Client: The target is a DUF2358 domain-containing protein from Cyanophyceae: MDILSTLREDYARFPENQTYSIYAEDMTFADPMMRVQGRKQYQDMIHFLATWFQNIRLELHEMEQQGQVIHTRWTMGWTAPLPWRPRVTVTGRSELMVNETGQINRQIDYWDCSRWDLLRQHLPWGA

The starting nanobody, numbered sequentially, is: QVQLVESGGGLVQAGGSLRLSCAASGFTLSSSFVAWYRQAPGKEREWVAAIRVALNIKRYADSVKGRFTISRDNAKNTVYLQMNSLKPEDTAVYYCNVWRFDDELMLLRYWGQGTQVTVSA

The two are predicted to dock like this:
């Protein structure tokens, strides 16, 4: 199964049953809130999200490979682990760089909002 | 300097009990997500239990439900894992793992050095 087909399946079932073998052992991940070094640490991040955030939904809008970079556009939503259970959504894009052995060695996520805008959605007044 | 120190490991007979401690320095655990992991030689690391410290919300792996209890002591900046009815298959190095937000609201992750638990038949 090629990497694009694998990513489409992984996005559709996120965070469940991700295919970590398509990532290089020394891969890096970054988004506006965090940075991860290594595939093991990336697995730990996914498990952390799945443990504490509920009703995680990842909707893939676009996926295109240009050279060695895969571009995705997506919307993710979750229910945060707070007493009032806020529903939070973020739309963004990813750049996934594929190395010479065909594995993803770097992923950078960009959000359409600031990290402050995202954190503000956690407030109880529902702005 | 941020530091996590696990303690309380040792050798115990099957059916016995141990209490592990994860003490933090350099930050407060009260706003953190704390987890215990374990790893036996030649095996993959396995998640055991977790606590959302601020809300006292706890999660357990099926293999330890009813035998292990995770708890907090905010005054001592420490999370505990009470392990009862220990079995030889619980033998492993136990690691404390913390996820927290810093003062700039960036998500950070820390690991302790581990503490050995050995359960003899």
């Amino acid at each position: 199964m090629d990497i694009l087909s694998t990513l489409r399946e992984d996005y559709a079932r996120f965070p469940e049953n991700q295919t970590y073998s398509i990532y290089a052992e020394d891969m890096t991940f970054a988004d506006p809130m965090m940075r991860v070094q290594g595939r093991k640490q990336y697995q730990d991040m996914i498990h952390f999200l799945a443990t504490w955030f509920q009703n995680i939904r990842l909707e893939l809008h676009e996926m295109e490979q240009q050279g060695q970079v895969i571009h995705t556009r997506w919307t993710m939503g979750w229910t945060a682990p707070l007493p009032w259970r806020p529903r939070v959504t973020v739309t963004g894009r990813s750049e996934l760089m594929v190395n010479e052995t065909g594995q993803i060695n770097r992923q950078i996520d960009y959000w359409d909002c600031s990290r402050w805008d995202l954190l503000r959605q956690h407030l109880p007044w529902g702005a | 300097q941020v530091q996590l120190v696990e303690s309380g490991g040792g050798l115990v007979q099957a059916g016995g009990s141990l209490r592990l401690s994860c003490a933090a320095s350099g930050f407060t655990l009260s706003s953190s997500f704390v987890a215990w992991y374990r790893q036996a030689p030649g095996k993959e690391r396995e998640w055991v239990a977790a606590i959302r410290v601020a809300l006292n919300i706890k999660r357990y792996a099926d293999s330890v439900k009813g035998r292990f209890t995770i708890s907090r002591d905010n005054a001592k900046n420490t999370v505990y894992l009470q392990m009862n009815s220990l079995k030889p298959e619980d033998t492993a190095v136990y690691y404390c793992n913390v996820w927290r937000f810093d003062d700039e609201l960036m998500l950070l992750r820390y690991w302790g050095q581990g503490t050995q638990v050995t359960v003899s038949a």

Consultant: Every structure and change in binding here is predicted by computation, not measured.

Client: Explain what Leu105Gly/Arg109Met, in CDR3, does to binding.

Consultant: It enhances predicted binding and becomes the reference, the design we build on. Gly105 gives up leucine's packing on target Leu119 and a backbone hydrogen bond to target Arg115. Met109 still rests on target Gln41, without arginine's hydrogen bond. Elsewhere, binder Tyr37 and Trp111 gain hydrogen bonds to target His47 and Asp44, and binder Leu107 reaches target Phe48. The nanobody may settle better overall, but neither edit can be credited alone.

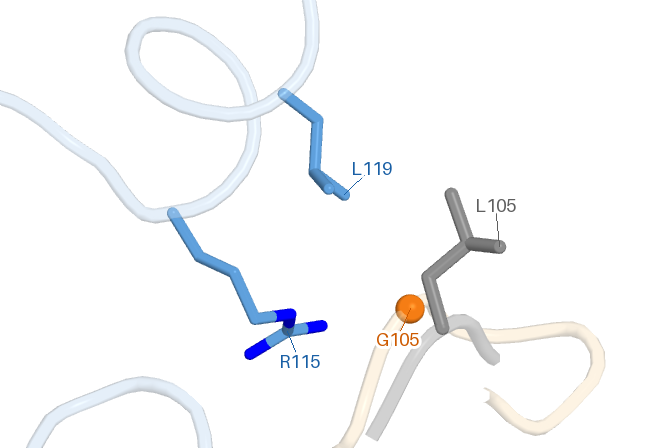
Leu105Gly beside target Arg115 and Leu119, with the old side chain gray, the new one orange and target residues blue. Only one of the repeated predictions is pictured each time, with dashes for its possible hydrogen bonds; a bond that most other predictions lack is treated as absent in the text.

Client: Is binding diminished in the Ile51Trp variant, in CDR2?

Consultant: Yes, predicted binding is diminished, so Ile51 stays. Either side chain only grazes target Trp52. Binder Arg59 gains a hydrogen bond to the target's Thr51 backbone, but binder Phe33 and Met106 lose target Pro81 and Arg115, respectively. The bulky indole may disturb its neighbours while adding little itself.

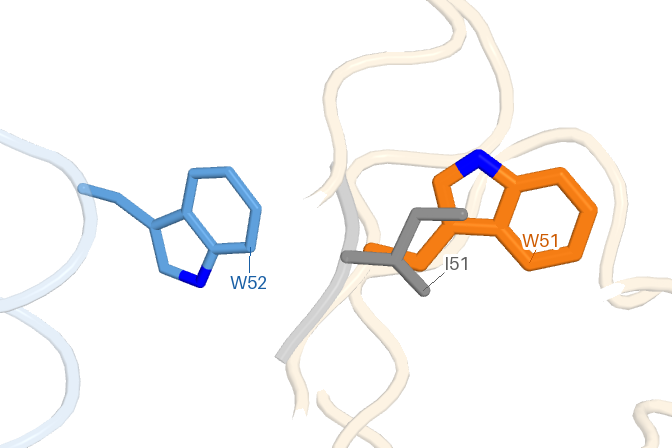
Ile51Trp near target Trp52.

Client: Does the CDR1 variant Phe33Arg bind less well than the reference?

Consultant: Yes, far less well in the prediction, and it is dropped. Binder Phe33 lies against target Phe48, Trp52 and Pro81, whereas the variant cannot be placed reliably. A charged group probably suits this nonpolar patch poorly.

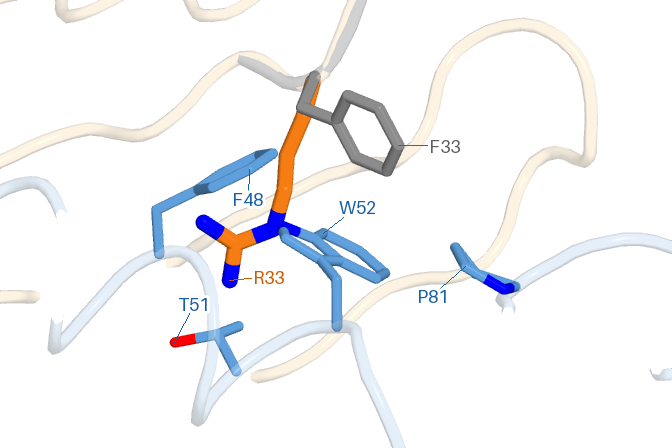
Phe33Arg overlaid on the reference pose, with target Phe48, Trp52 and Pro81.

Client: Would Phe101Tyr/Leu107Lys/Met109Leu, all in CDR3, be a step backward?

Consultant: Yes, modelled binding worsens greatly, so the reference stands. Tyr101 only brushes target Met33, where phenylalanine packed. Lys107 keeps the backbone hydrogen bond with that methionine but loses target Phe48, while Leu109 adds target Asp44. Contacts with target Pro81, Pro83 and Arg115 also go. Extra polarity beside nonpolar residues may be costly, though the edits are not separated.

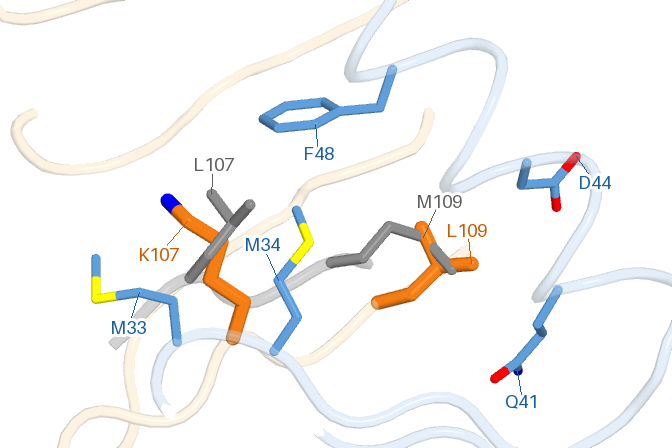
Leu107Lys/Met109Leu with target Met33, Met34, Gln41, Asp44 and Phe48.

Client: Explain what Leu107Ala does on its own.

Consultant: It leaves predicted binding about unchanged, and Leu107 stays. Alanine loses target Phe48 but retains the backbone hydrogen bond with target Met33 and the packing on target Met34. This suggests that the main chain matters more here than side-chain size.

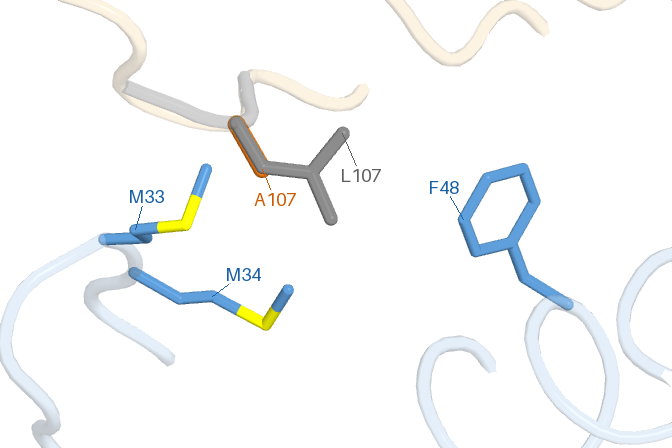
Leu107Ala with target Met33, Met34 and Phe48.

Client: Is binding diminished with Leu55Phe, in CDR2?

Consultant: No, it is predicted to be enhanced, and this becomes the reference. Both side chains lie on target Leu82 and Pro83, but the broader ring may cover that nonpolar loop better. Binder Trp47, Ile57 and Met109 pick up target Thr51, Leu82 and Asp44, respectively, although binder Arg45 loses its salt bridge to target Asp44 and binder Met106 leaves target Arg115.

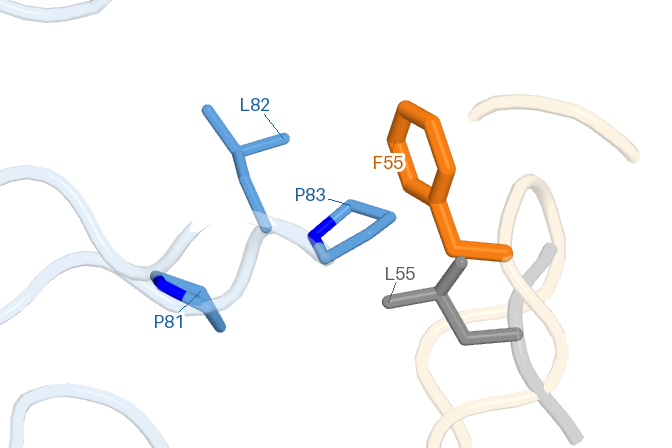
Leu55Phe with target Pro81, Leu82 and Pro83.

Client: Does the Phe101Leu variant bind less well than the reference?

Consultant: No, about as well by prediction, and the reference is unchanged. This CDR3 side chain trades target Met33 for target Leu119. The binder's Arg45 salt bridge returns while some packing elsewhere goes, so gains and losses may cancel.

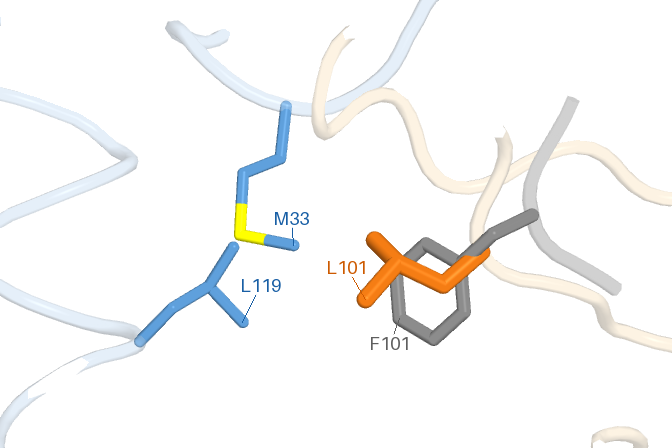
Phe101Leu with target Met33 and Leu119.

Client: Would Ala50Met/Met109His be a step backward?

Consultant: Yes, computed binding worsens sharply, and neither is kept. In CDR2, Met50 adds target Thr51 to alanine's contact with target Trp52. His109 holds target Gln41 but loses target Asp44. Methionine might crowd a spot suited to alanine, but the contacts do not explain so large a drop.

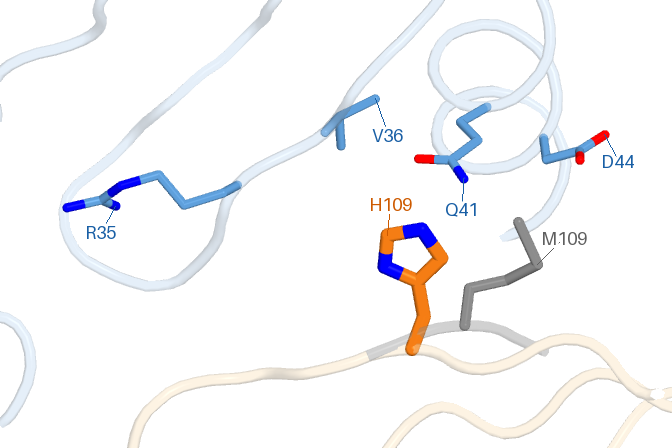
Met109His with target Arg35, Val36, Gln41 and Asp44.

Client: Explain what Phe33Leu/Ile57Val does to binding.

Consultant: It severely impairs predicted binding and is set aside. In the reference, binder Phe33 and CDR2's Ile57 both touch target Trp52, and Ile57 also reaches target Leu82. The variant has no dependable placement. Shrinking both side chains may leave this patch poorly covered, even though they remain hydrophobic.

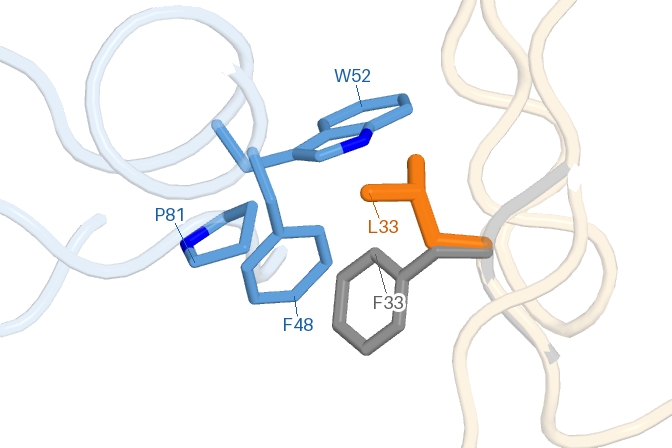
Phe33Leu overlaid on the reference pose, with target Phe48, Trp52 and Pro81.

Client: Is binding diminished in the Phe55Arg/Met109Gln variant?

Consultant: Yes, it is diminished in the model, so the reference holds. Arg55 keeps target Pro83 but loses target Leu82. Gln109 forms hydrogen bonds to target Gln41 and Asp44, where methionine only packed, while binder Trp111 loses its own bond to that aspartate. The new polar contacts may not repay the cost of shedding water and losing nonpolar packing.

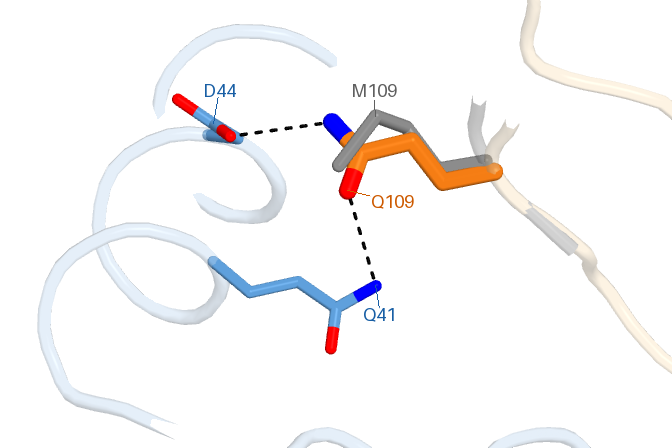
Met109Gln with target Gln41 and Asp44.

Client: Does Arg52Asn/Arg59Met/Phe101Leu bind less well than the reference?

Consultant: No, it is predicted to bind better, and all three edits enter the reference. In CDR2, Asn52 and Met59 keep the arginines' contacts with target Trp52. Asn52 adds a hydrogen bond to the target's Pro81 backbone, and Met59 adds packing on target Thr51. Leu101 again moves to target Leu119, and binder Phe55 reaches target Trp84. Since Phe101Leu alone is about neutral, the CDR2 pair probably drives the gain, perhaps because smaller, uncharged residues fit around the tryptophan better.

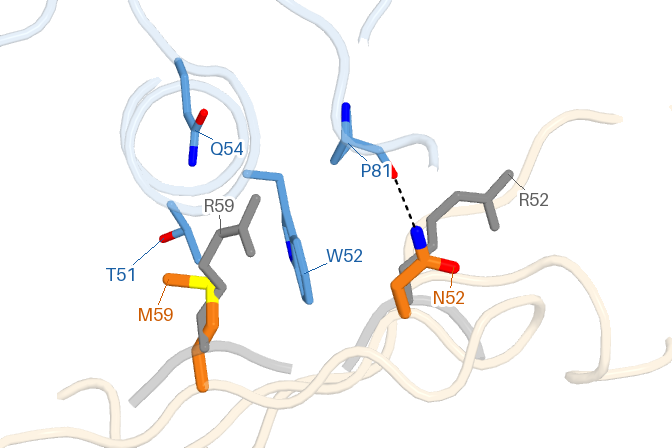
Arg52Asn/Arg59Met with target Thr51, Trp52, Gln54 and Pro81.

Client: Would Phe33Ile/Leu107Met be a step backward?

Consultant: Yes, expected binding worsens greatly, and both are discarded. Ile33 retains target Phe48 and Trp52 but misses target Pro81. Met107 keeps the backbone bond and adds packing on target Met33. Given that binder position 107 tolerates alanine, losing the ring at 33 is the likelier cause.

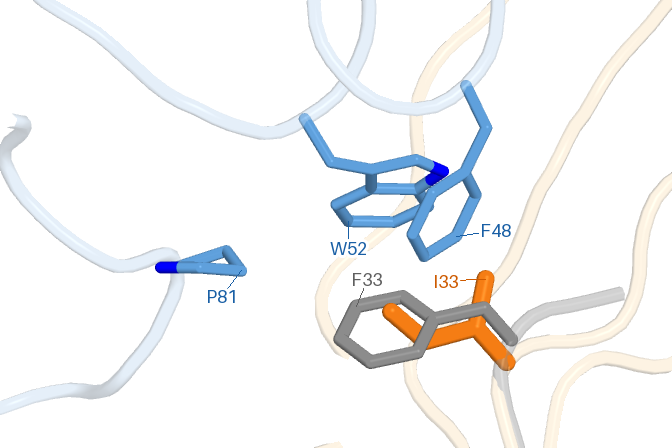
Phe33Ile with target Phe48, Trp52 and Pro81.

Client: Explain what Phe33Arg/Ala50Met does to binding.

Consultant: It strongly impairs modelled binding and is not carried forward. Binder Phe33 and Ala50 both sit against target Trp52, and with them replaced no trustworthy arrangement emerges. Phe33Arg alone behaves similarly, so methionine offers no apparent rescue.

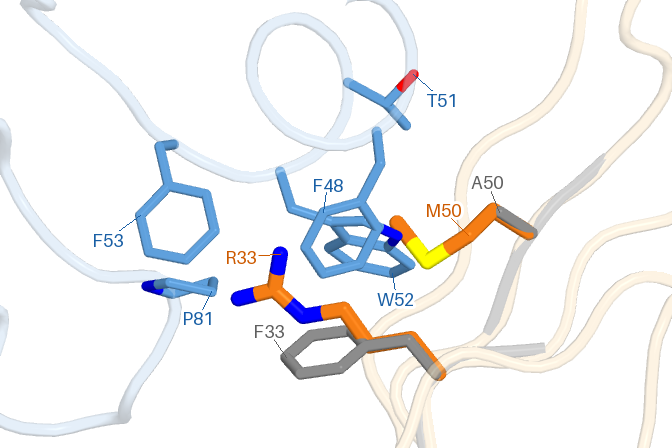
Phe33Arg/Ala50Met overlaid on the reference pose, with target Phe48, Thr51, Trp52 and Pro81.

Client: Is binding diminished with Asn52Asp/Phe55Lys/Asp103Tyr?

Consultant: Yes, predicted binding falls steeply, and the reference stays. Binder Asn52 and Phe55 normally engage the target loop from Pro81 to Trp84, while CDR3's Asp103 only skims target Trp116. The variant's position is too uncertain to read contacts from. Aspartate lacks asparagine's donor for a backbone carbonyl, and lysine brings charge to a nonpolar surface, so either could contribute.

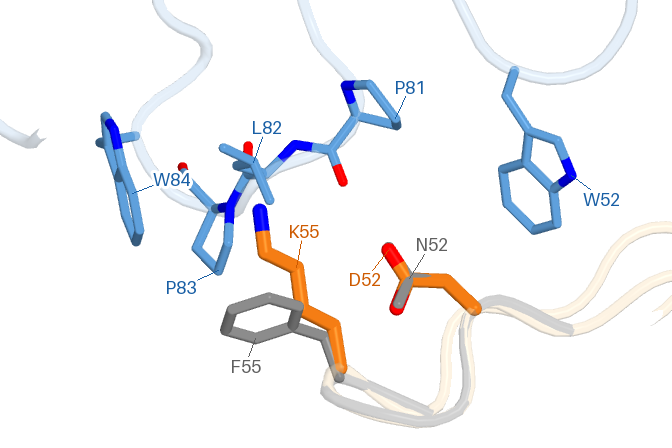
Asn52Asp/Phe55Lys overlaid on the reference pose, with target Trp52 and Pro81 through Trp84.

Client: Does the Leu107Ile variant bind less well than the reference?

Consultant: No, about as well in the model, and leucine remains. Isoleucine preserves the backbone bond with target Met33 and the contact with target Met34. Its extra packing on the former brings no evident benefit, consistent with a mainly backbone role.

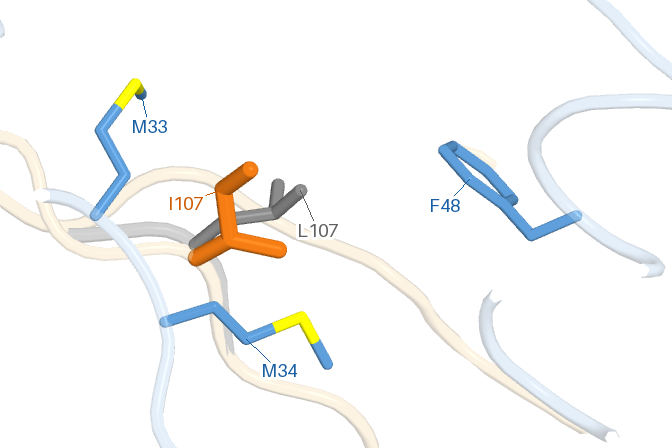
Leu107Ile with target Met33, Met34 and Phe48.

Client: Would Asp103Glu be a step backward?

Consultant: No, the prediction is more like standing still, so Asp103 stays. Both acids hardly reach target Trp116, and lengthening a peripheral side chain without altering its charge presumably changes little.

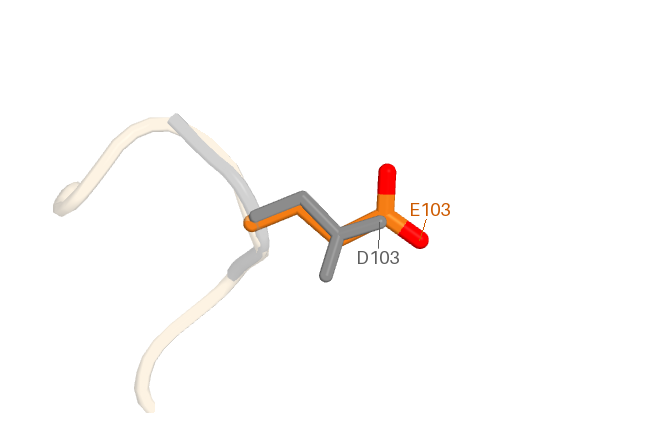
Asp103Glu, with no target residue close enough to draw.

Client: Explain what Phe55Leu/Ile57Val/Leu107Phe does to binding.

Consultant: It impairs computed binding and is not adopted. Leu55 keeps target Leu82 and Pro83 but loses target Trp84, while Val57 still touches target Trp52. Phe107 adds packing on target Met33 and Phe48, and binder Tyr37 stops packing against target His47. Undoing the favorable Leu55Phe edit is a plausible cause, though this step does not isolate it.

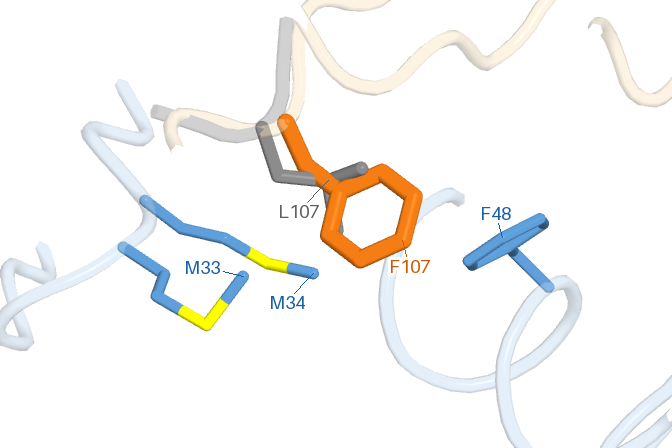
Leu107Phe with target Met33, Met34 and Phe48.

Client: Which design is best overall?

Consultant: The one carrying Arg52Asn/Leu55Phe/Arg59Met/Phe101Leu/Leu105Gly/Arg109Met. It is predicted to bind far better than the start, with a confidently modelled interface. Its sequence is: QVQLVESGGGLVQAGGSLRLSCAASGFTLSSSFVAWYRQAPGKEREWVAAINVAFNIKMYADSVKGRFTISRDNAKNTVYLQMNSLKPEDTAVYYCNVWRLDDEGMLLMYWGQGTQVTVSA

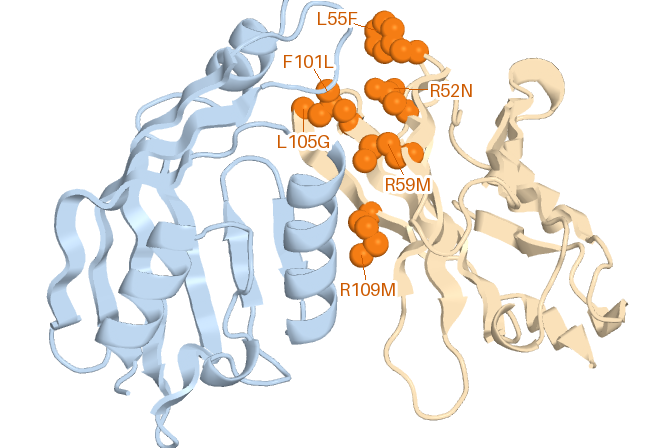
The final complex, with the target pale blue, the binder pale orange and side chains that differ from the start as orange spheres.

Client: What does this target want from a binder?

Consultant: The predictions favor largely nonpolar cover for target Phe48, Trp52 and the loop from Pro81 to Trp84. On the binder, that means aromatic rings at 33 and 55, supported by a neutral hydrogen-bond donor at 52 and methionine at 59, those two being tested only together. Small Ala50 and hydrophobic Ile57 complete the patch.

In CDR3, the favored design pairs the backbone of residue 107 with target Met33, and leucine, isoleucine or alanine serves about equally there. Glycine at 105 and methionine at 109 are favored jointly, while 101 accepts leucine or phenylalanine and 103 either acid. Binder Trp99 lies across target Met34, Met45 and Phe48, framework Tyr37 and Trp47 meet target His47, and framework Trp111 bonds to target Asp44, though no edit tests these four.

The predictions argue against replacing binder Phe33, since every variant doing so fares far worse, and against tryptophan at 51. More tentatively, because the evidence comes from combined edits, they disfavor bulk at 50, an acid at 52 and positive charge at 55 or 107.